Tuning a nanobody against a cytochrome c domain

The nanobody in this story covers a mostly helical surface of a cytochrome c domain-containing protein from Zetaproteobacteria, where charged side chains sit beside a hydrophobic patch and a stretch of loop.

Target sequence: MKKMMQLGLVISTVLMGATVTYANDAAEGIDAAKLFKKKCAMCHAIDKNKTGPAVKGMNSDSEALRSAITNGQNRMPKFGEKFSAEEIDALVLYIQAQK

Starting nanobody: QVQLVESGGGLVQAGGSLRLSCAASGFTFGLGLMRWYRQAPGKEREWVAAIELLGRSTYYADSVKGRFTISRDNAKNTVYLQMNSLKPEDTAVYYCNVLLLMGGGTAENYWGQGTQVTVSA

Here is the predicted structure of the unmutated complex.
């Protein structure tokens, strides 16, 4: 409700994927499947190795996944400055859900 | 539907302790990130602690590190926040939150209604 109180430019004071502001931050979704398809699937398939390992073969430990996405690993580029922390958490959950 | 219900708040003197509970329903306790936030009157909501529902990693804001402990009981679908050495500046409404991956691959936040913690000098 309080997000609706600012008629100005509160529509996206938060990050990508936001549709409303303060109260609806709690209802905001990150389409992790789409994000994975756009940014990760070039190198990673769910069930087959490609340039990178298959998702089902990845280490499912959250800290390992978060670190690899944030900091990069071998030929995988880092995404820590390209994705928000919430987007990285969403991708970690997405990867874990594929196993 | 996902529901989070906080309990255990109250009035306590500085130096005291409280244990908050967040009872969860409407999803399977296994894959997600549960968090505690707090909001004092007139201030922005701030993150306090987090626990991964798969694995055992916990994370804390600097202002509560060493005094607060987040934990979980999977059999009860409940996350706890043990708050020790409470200070007046810990006075706030405490909110439970969970980040879950929904069908279709969207990650969503869900919030409880909050429980009041008041720490008197």

Numbering is sequential along each chain, not an antibody scheme. All structures and outcomes here are model predictions, untested by experiment. Each step mutates the reference, meaning the best binder so far. Mutated residues are always the binder's, and the partners they touch are the target's.

We begin in CDR3 with L100I+L101V. Leu100 grazes target Leu93, while Leu101 rests against Leu93 and Tyr94. The variant's predicted engagement with the target fades, and no reliable pose emerges. Both replacements branch close to the backbone, which may suit this loop poorly, and valine also has less reach.

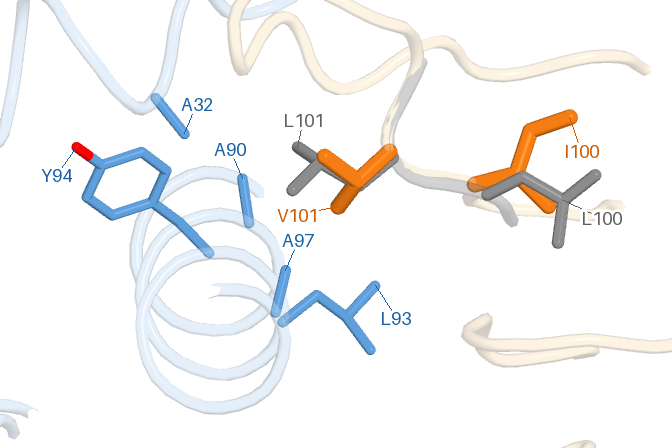
L100I+L101V near target Leu93 and Tyr94, with old side chains gray, new ones orange and target residues blue. Only one of the repeated predictions is pictured each time, with dashes for its possible hydrogen bonds; the text follows the consensus of the predictions, so the two can differ.

Next is S57N+L99W. Ser57 in CDR2 brushes target Glu63, and Leu99 in CDR3 lies against Glu86, Asp89 and Leu93. This variant may well bind less tightly than the reference, the model suggests. It cannot be placed with confidence, perhaps because tryptophan's double ring is awkward to fit against that helix.

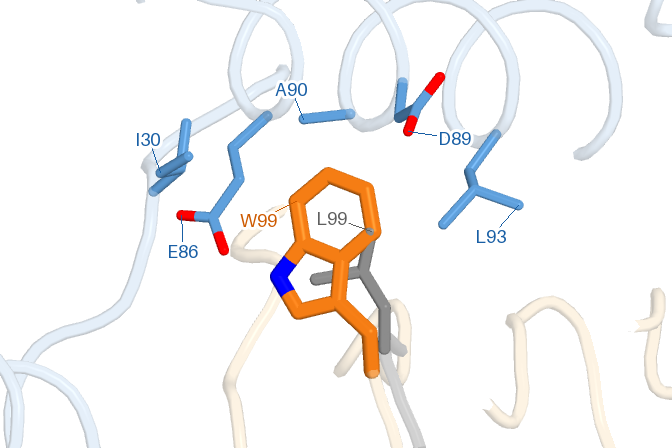
L99W beside target Glu86, Asp89 and Leu93.

L100M+N109M changes Leu100, at the edge of target Leu93, and Asn109, which hydrogen-bonds to Glu86 and touches Ala26. The way I read the prediction, it is a non-event for binding, and the reference stays. Met100 finds no lasting partner, while Met109 leans on Glu86. The pose shifts and binder Arg35 trades its salt bridge with Glu86 for one with Asp89, so the neighboring acids may be partly interchangeable.

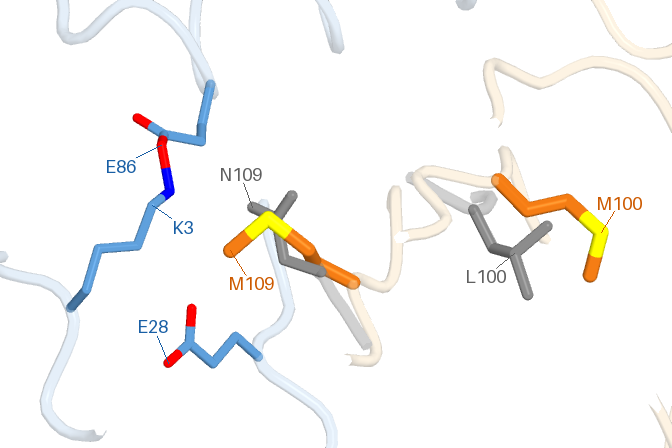
L100M+N109M with target Glu28 and Glu86.

L99H replaces only the leucine lying against target Glu86, Asp89 and Leu93. The modelled interface is much less stable, with no dependable pose. Histidine is more polar than leucine and probably makes a poor substitute for its hydrophobic packing.

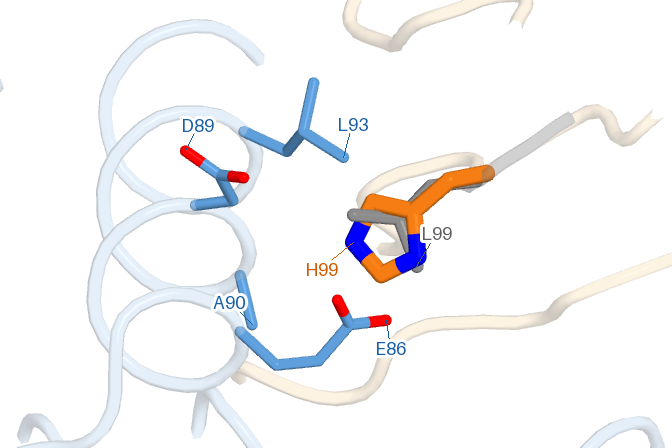
L99H with target Glu86, Asp89, Ala90 and Leu93.

S57N+L99Y revisits the same leucine, along with the serine that skims target Glu63. Predicted engagement intensifies, and this becomes the reference. Asn57 settles against Glu63. Tyr99 packs along Glu86 and Asp89 and hydrogen-bonds to the Glu86 backbone, although binder Leu101 loses touch with Tyr94. Since S57N also accompanied tryptophan, the difference between those variants lies at position 99, where tyrosine seems to offer a fitting ring and a useful hydroxyl.

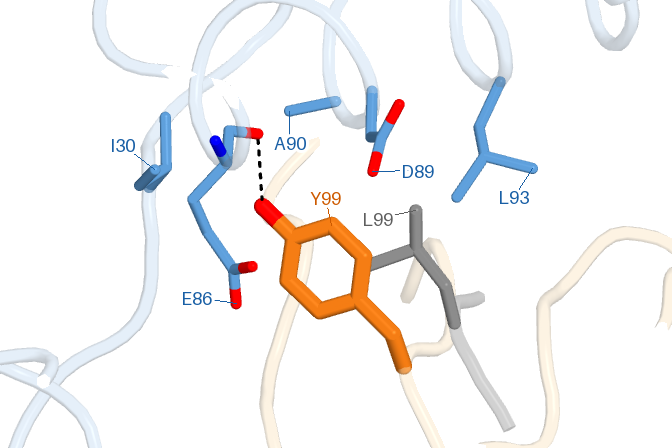
L99Y among target Glu86, Asp89, Ala90 and Leu93.

L31Y+L101F puts aromatics in place of Leu31 in CDR1, which contacts target Gln96 and Ala97, and Leu101, which contacts Leu93. The variant is expected to bind far less tightly than the reference. No convincing pose appears. One or both rings may be too bulky for this part of the helix.

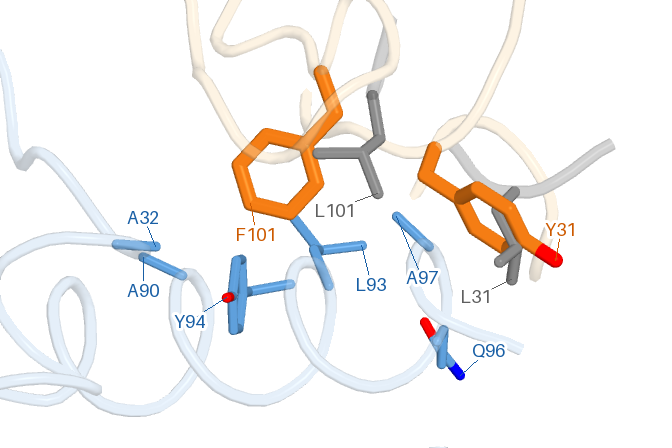
L31Y+L101F near target Leu93, Tyr94, Gln96 and Ala97.

R35V+Y59A alters Arg35, salt-bridged to target Glu86, and Tyr59, earlier seen hydrogen-bonding to Arg66. I read this as a large predicted loss, and the model finds no settled pose. Neither small, nonpolar replacement could make the original polar contact, but their effects cannot be separated here.

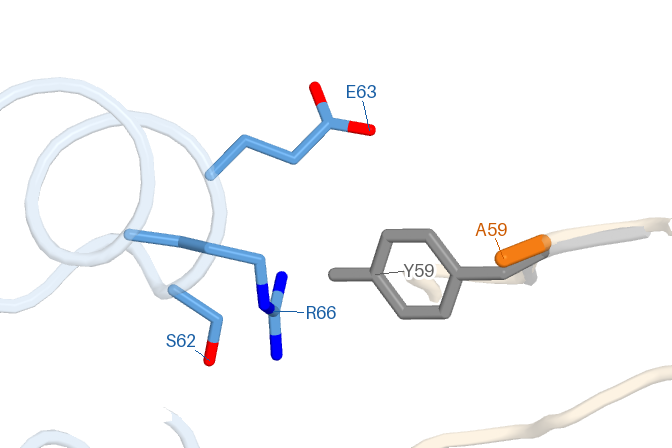
Y59A facing target Ser62, Glu63 and Arg66.

A107V enlarges a CDR3 alanine that touches target Ala90 and forms a backbone hydrogen bond with Ile30. The computed interface is more stable, so valine joins the reference. It keeps both contacts and also reaches Leu93, probably filling spare room in the hydrophobic patch. The pose adjusts, giving binder Tyr99 a further hydrogen bond to Glu86 while Asn57 leaves Glu63.

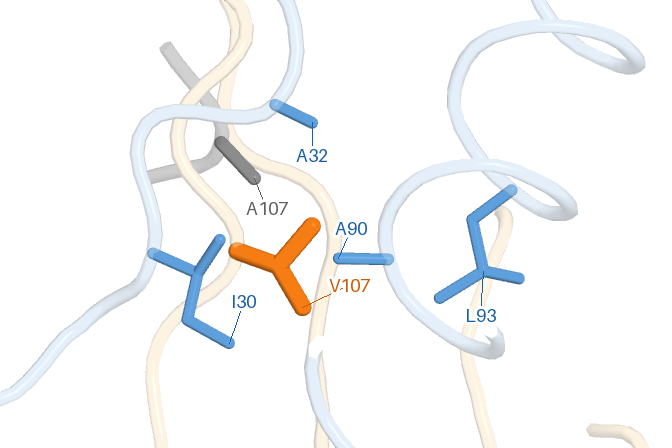
A107V among target Ile30, Ala32, Ala90 and Leu93.

R35I+Y99F changes the arginine that pairs with target Glu86 and the tyrosine that hydrogen-bonds to it. Predicted engagement fades sharply, leaving no trustworthy pose. With both the charge and the hydroxyl gone, Glu86 would face greasy side chains that cannot satisfy its carboxylate.

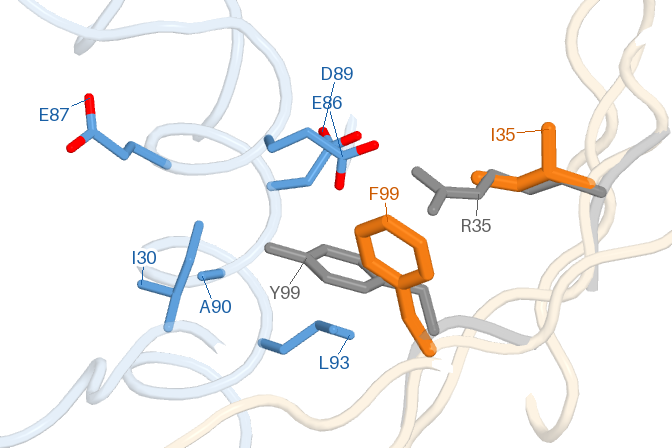
R35I+Y99F around target Glu86 and Asp89.

V107I+N109D modifies Val107, bonded by its backbone to target Ile30 and nestled against Ala90 and Leu93, and Asn109, now just brushing Ala26 and Glu86. The prediction is much weaker binding than the reference. In a shifted pose, Ile107 gains contact with Gly29 and Ile30 but loses Leu93, and Asp109 only skims Asp25. The larger side chain may misfit, or the new negative charge may be unwelcome among the target's acids.

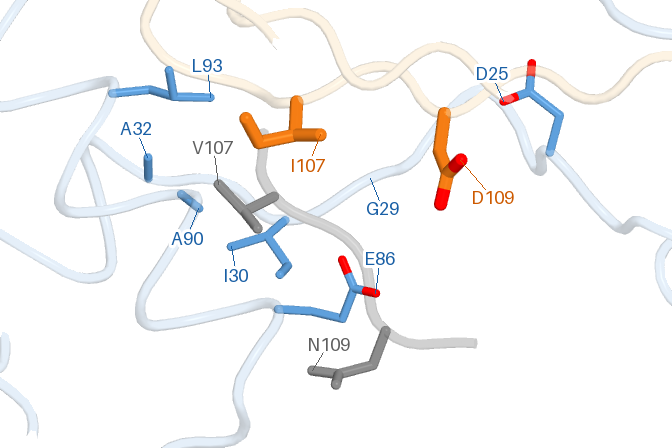
V107I+N109D with target Asp25, Ile30, Glu86, Ala90 and Leu93.

In L33E+E52L, binder Leu33 starts in light contact with target Asp89, and Glu52 hydrogen-bonds to Ser62. As I see it, this is a heavy loss for predicted binding, with no credible pose. Glu33 would put like charge beside Asp89, and Leu52 cannot keep the side-chain hydrogen bond. Either could be responsible.

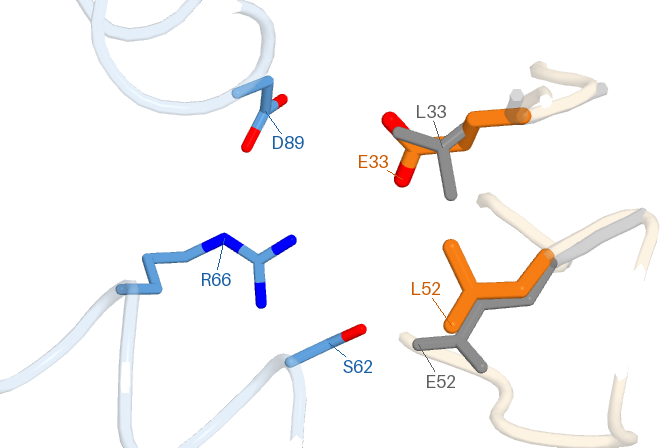
L33E+E52L near target Ser62, Arg66 and Asp89.

Y59K+E108R replaces Tyr59, now resting on target Glu63, and Glu108, which lightly touches Ala26, Ala27 and Gly29. The modelled interface is more stable, and both mutations enter the reference. The pose moves, and Lys59 forms a salt bridge with Glu63 despite nearby Arg66. Arg108 hydrogen-bonds to the Ala27 backbone, and binder Asn57 to Ser62. Added positive charge plausibly suits this largely acidic surface, though neither mutation can claim the gain alone.

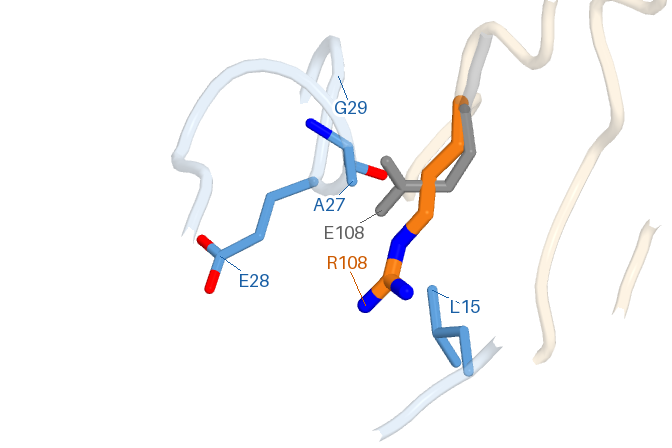
E108R beside target Ala27, Glu28 and Gly29.

F29P+M102Q changes binder Phe29 in CDR1 and Met102 in CDR3, neither in regular contact with the target. Predicted engagement intensifies, and the pair is carried forward. The new residues also stay clear of the target, and binder Leu101 loosens from Leu93, so contacts do not explain the gain. An effect on loop shape is one guess.

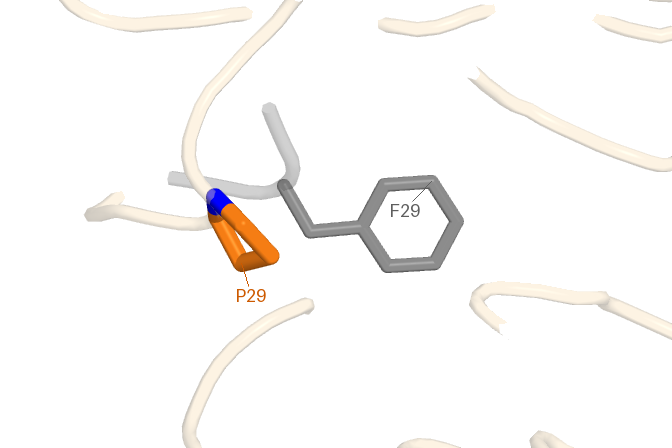
F29P, with no target residue close enough to draw.

L33K+T106F swaps binder Leu33, against target Asp89, and Thr106, against Gly29. The variant is expected to bind about as tightly as the reference, which stands. Lys33 makes a salt bridge with Asp89 but sits near the like charge of Arg66, and Phe106 spreads over Gly29, Ile30 and Asp31. Binder Asn57 loses its bond to Ser62, so gains and costs may cancel.

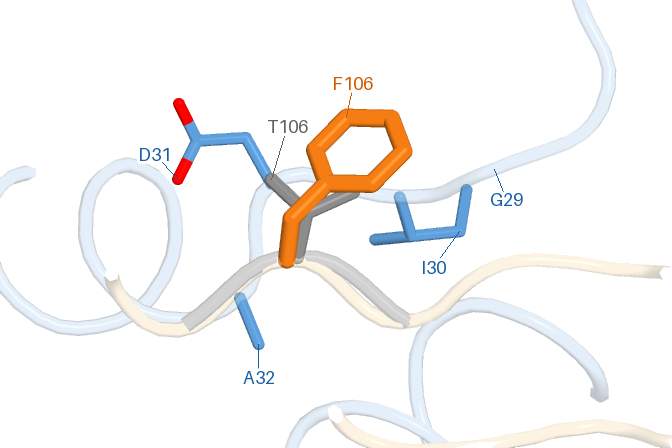
T106F along target Gly29, Ile30 and Asp31.

R35Y+Y99K changes Arg35, paired with target Glu86, and Tyr99, which bonds to the Glu86 backbone and lies along Asp89 and Ala90. My reading is a large predicted loss. Tyr35 hydrogen-bonds to Asp89, while Lys99 merely rests on Glu86. Moving the positive charge apparently restores neither the salt bridge nor the ring's broad packing.

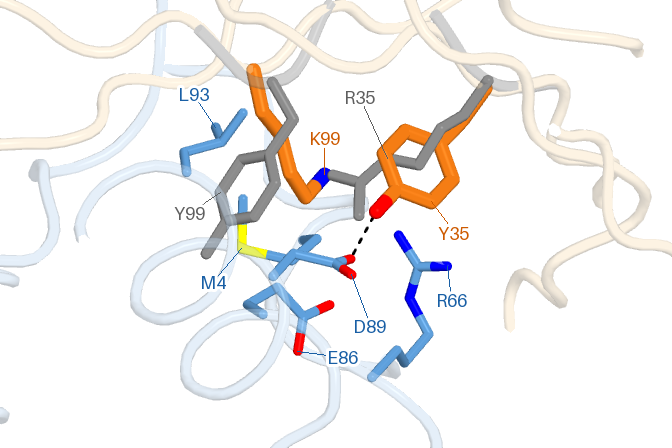
R35Y+Y99K with target Arg66, Glu86, Asp89 and Leu93.

N57K+Y99F replaces Asn57, hydrogen-bonded to target Asp61 and Ser62, and the tyrosine bonded to the Glu86 backbone. The computed interface is about as stable as before, and neither mutation is kept. Lys57 forms a salt bridge with Asp61. Phe99 gives up the hydrogen bond but extends its packing to Leu93, which binder Val107 releases. The hydroxyl looks dispensable, at least in this pairing.

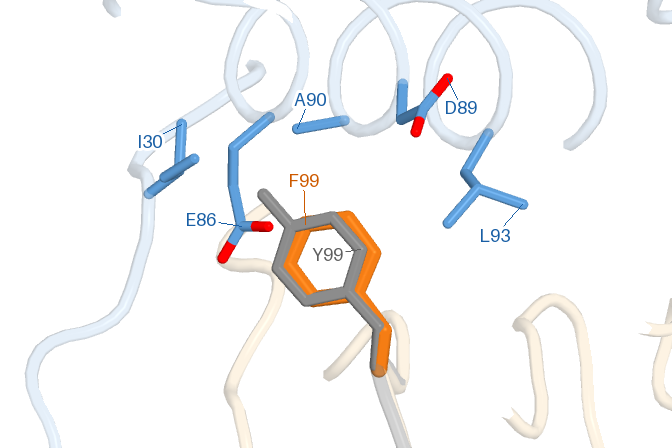
Y99F against target Glu86, Asp89, Ala90 and Leu93.

R35W+Y99F removes the same hydroxyl, this time together with the arginine that bridges to target Glu86. Predicted engagement fades. Phe99 packs broadly, even reaching Ile30, but Trp35 has no consistent partner. Because Y99F was tolerated alongside Lys57, the missing salt bridge is the likelier cause.

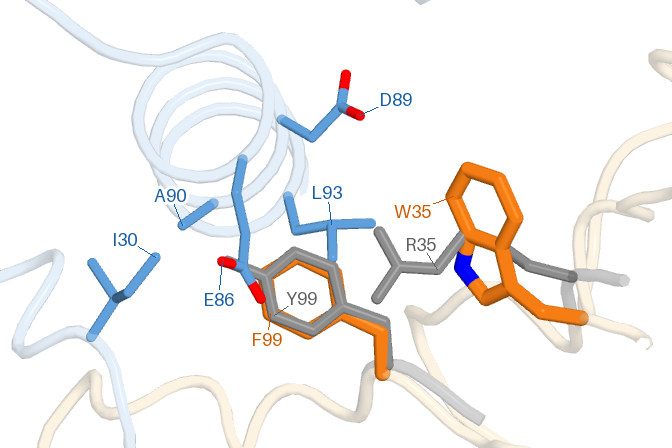
R35W+Y99F with target Ile30, Glu86, Asp89 and Leu93.

L101I+V107L changes Leu101, now loosely touching target Leu93, Tyr94 and Ala97, and Val107, which holds Ile30, Ala90 and Leu93. The model expects far weaker binding than the reference. Yet Ile101 packs against Leu93 and Tyr94, and Leu107 keeps valine's partners while adding a backbone bond to Gly29. The contacts do not account for the drop, though the earlier variants that changed Leu101 or enlarged Val107 also fared poorly.

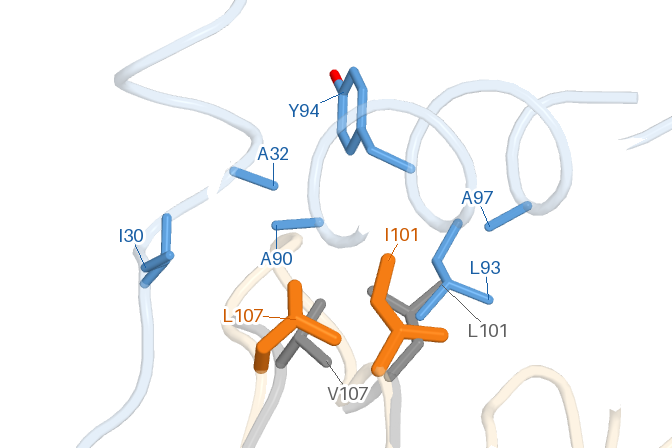
L101I+V107L among target Ile30, Ala90, Leu93 and Tyr94.

The best design overall is therefore the reference reached with F29P+M102Q, carrying F29P+S57N+Y59K+L99Y+M102Q+A107V+E108R. It is predicted to bind far better than the start, with moderate confidence in its interface.

Final nanobody: QVQLVESGGGLVQAGGSLRLSCAASGFTPGLGLMRWYRQAPGKEREWVAAIELLGRNTKYADSVKGRFTISRDNAKNTVYLQMNSLKPEDTAVYYCNVYLLQGGGTVRNYWGQGTQVTVSA

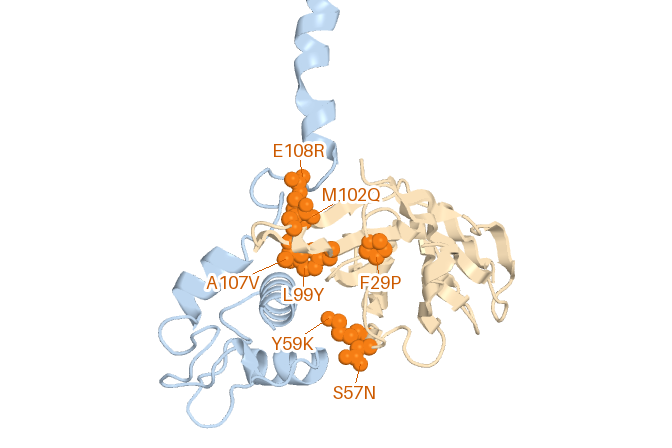
The whole complex, with the target pale blue, the binder pale orange and side chains that differ from the start as orange spheres.

So what does this target want? At its acidic helix, the predictions favor arginine at binder position 35, paired with Glu86, and a ring at 99 lying along Glu86, Asp89 and Ala90. Tyrosine is the preferred ring, and phenylalanine can be tolerated. In CDR3, they favor backbone hydrogen bonds from Gly105 to target Ala32 and Ala33 and from position 107 to Ile30, with valine at 107 reaching Ala90 and Leu93.

Around these, they favor leucines at binder positions 31 and 101 and polar CDR2 side chains, with Glu52 and Asn57 addressing target Ser62 and Asp61. Positive charge at 59 and 108 helps as a pair, and Lys59 ends up bridging to Asp89.

The predictions argue against replacing Arg35, placing histidine, tryptophan or lysine at 99, outgrowing valine at 107, or adding acids at 33 or 109. Most of those warnings come from paired mutations, so they are leads about individual positions, with histidine at 99 the clearest case.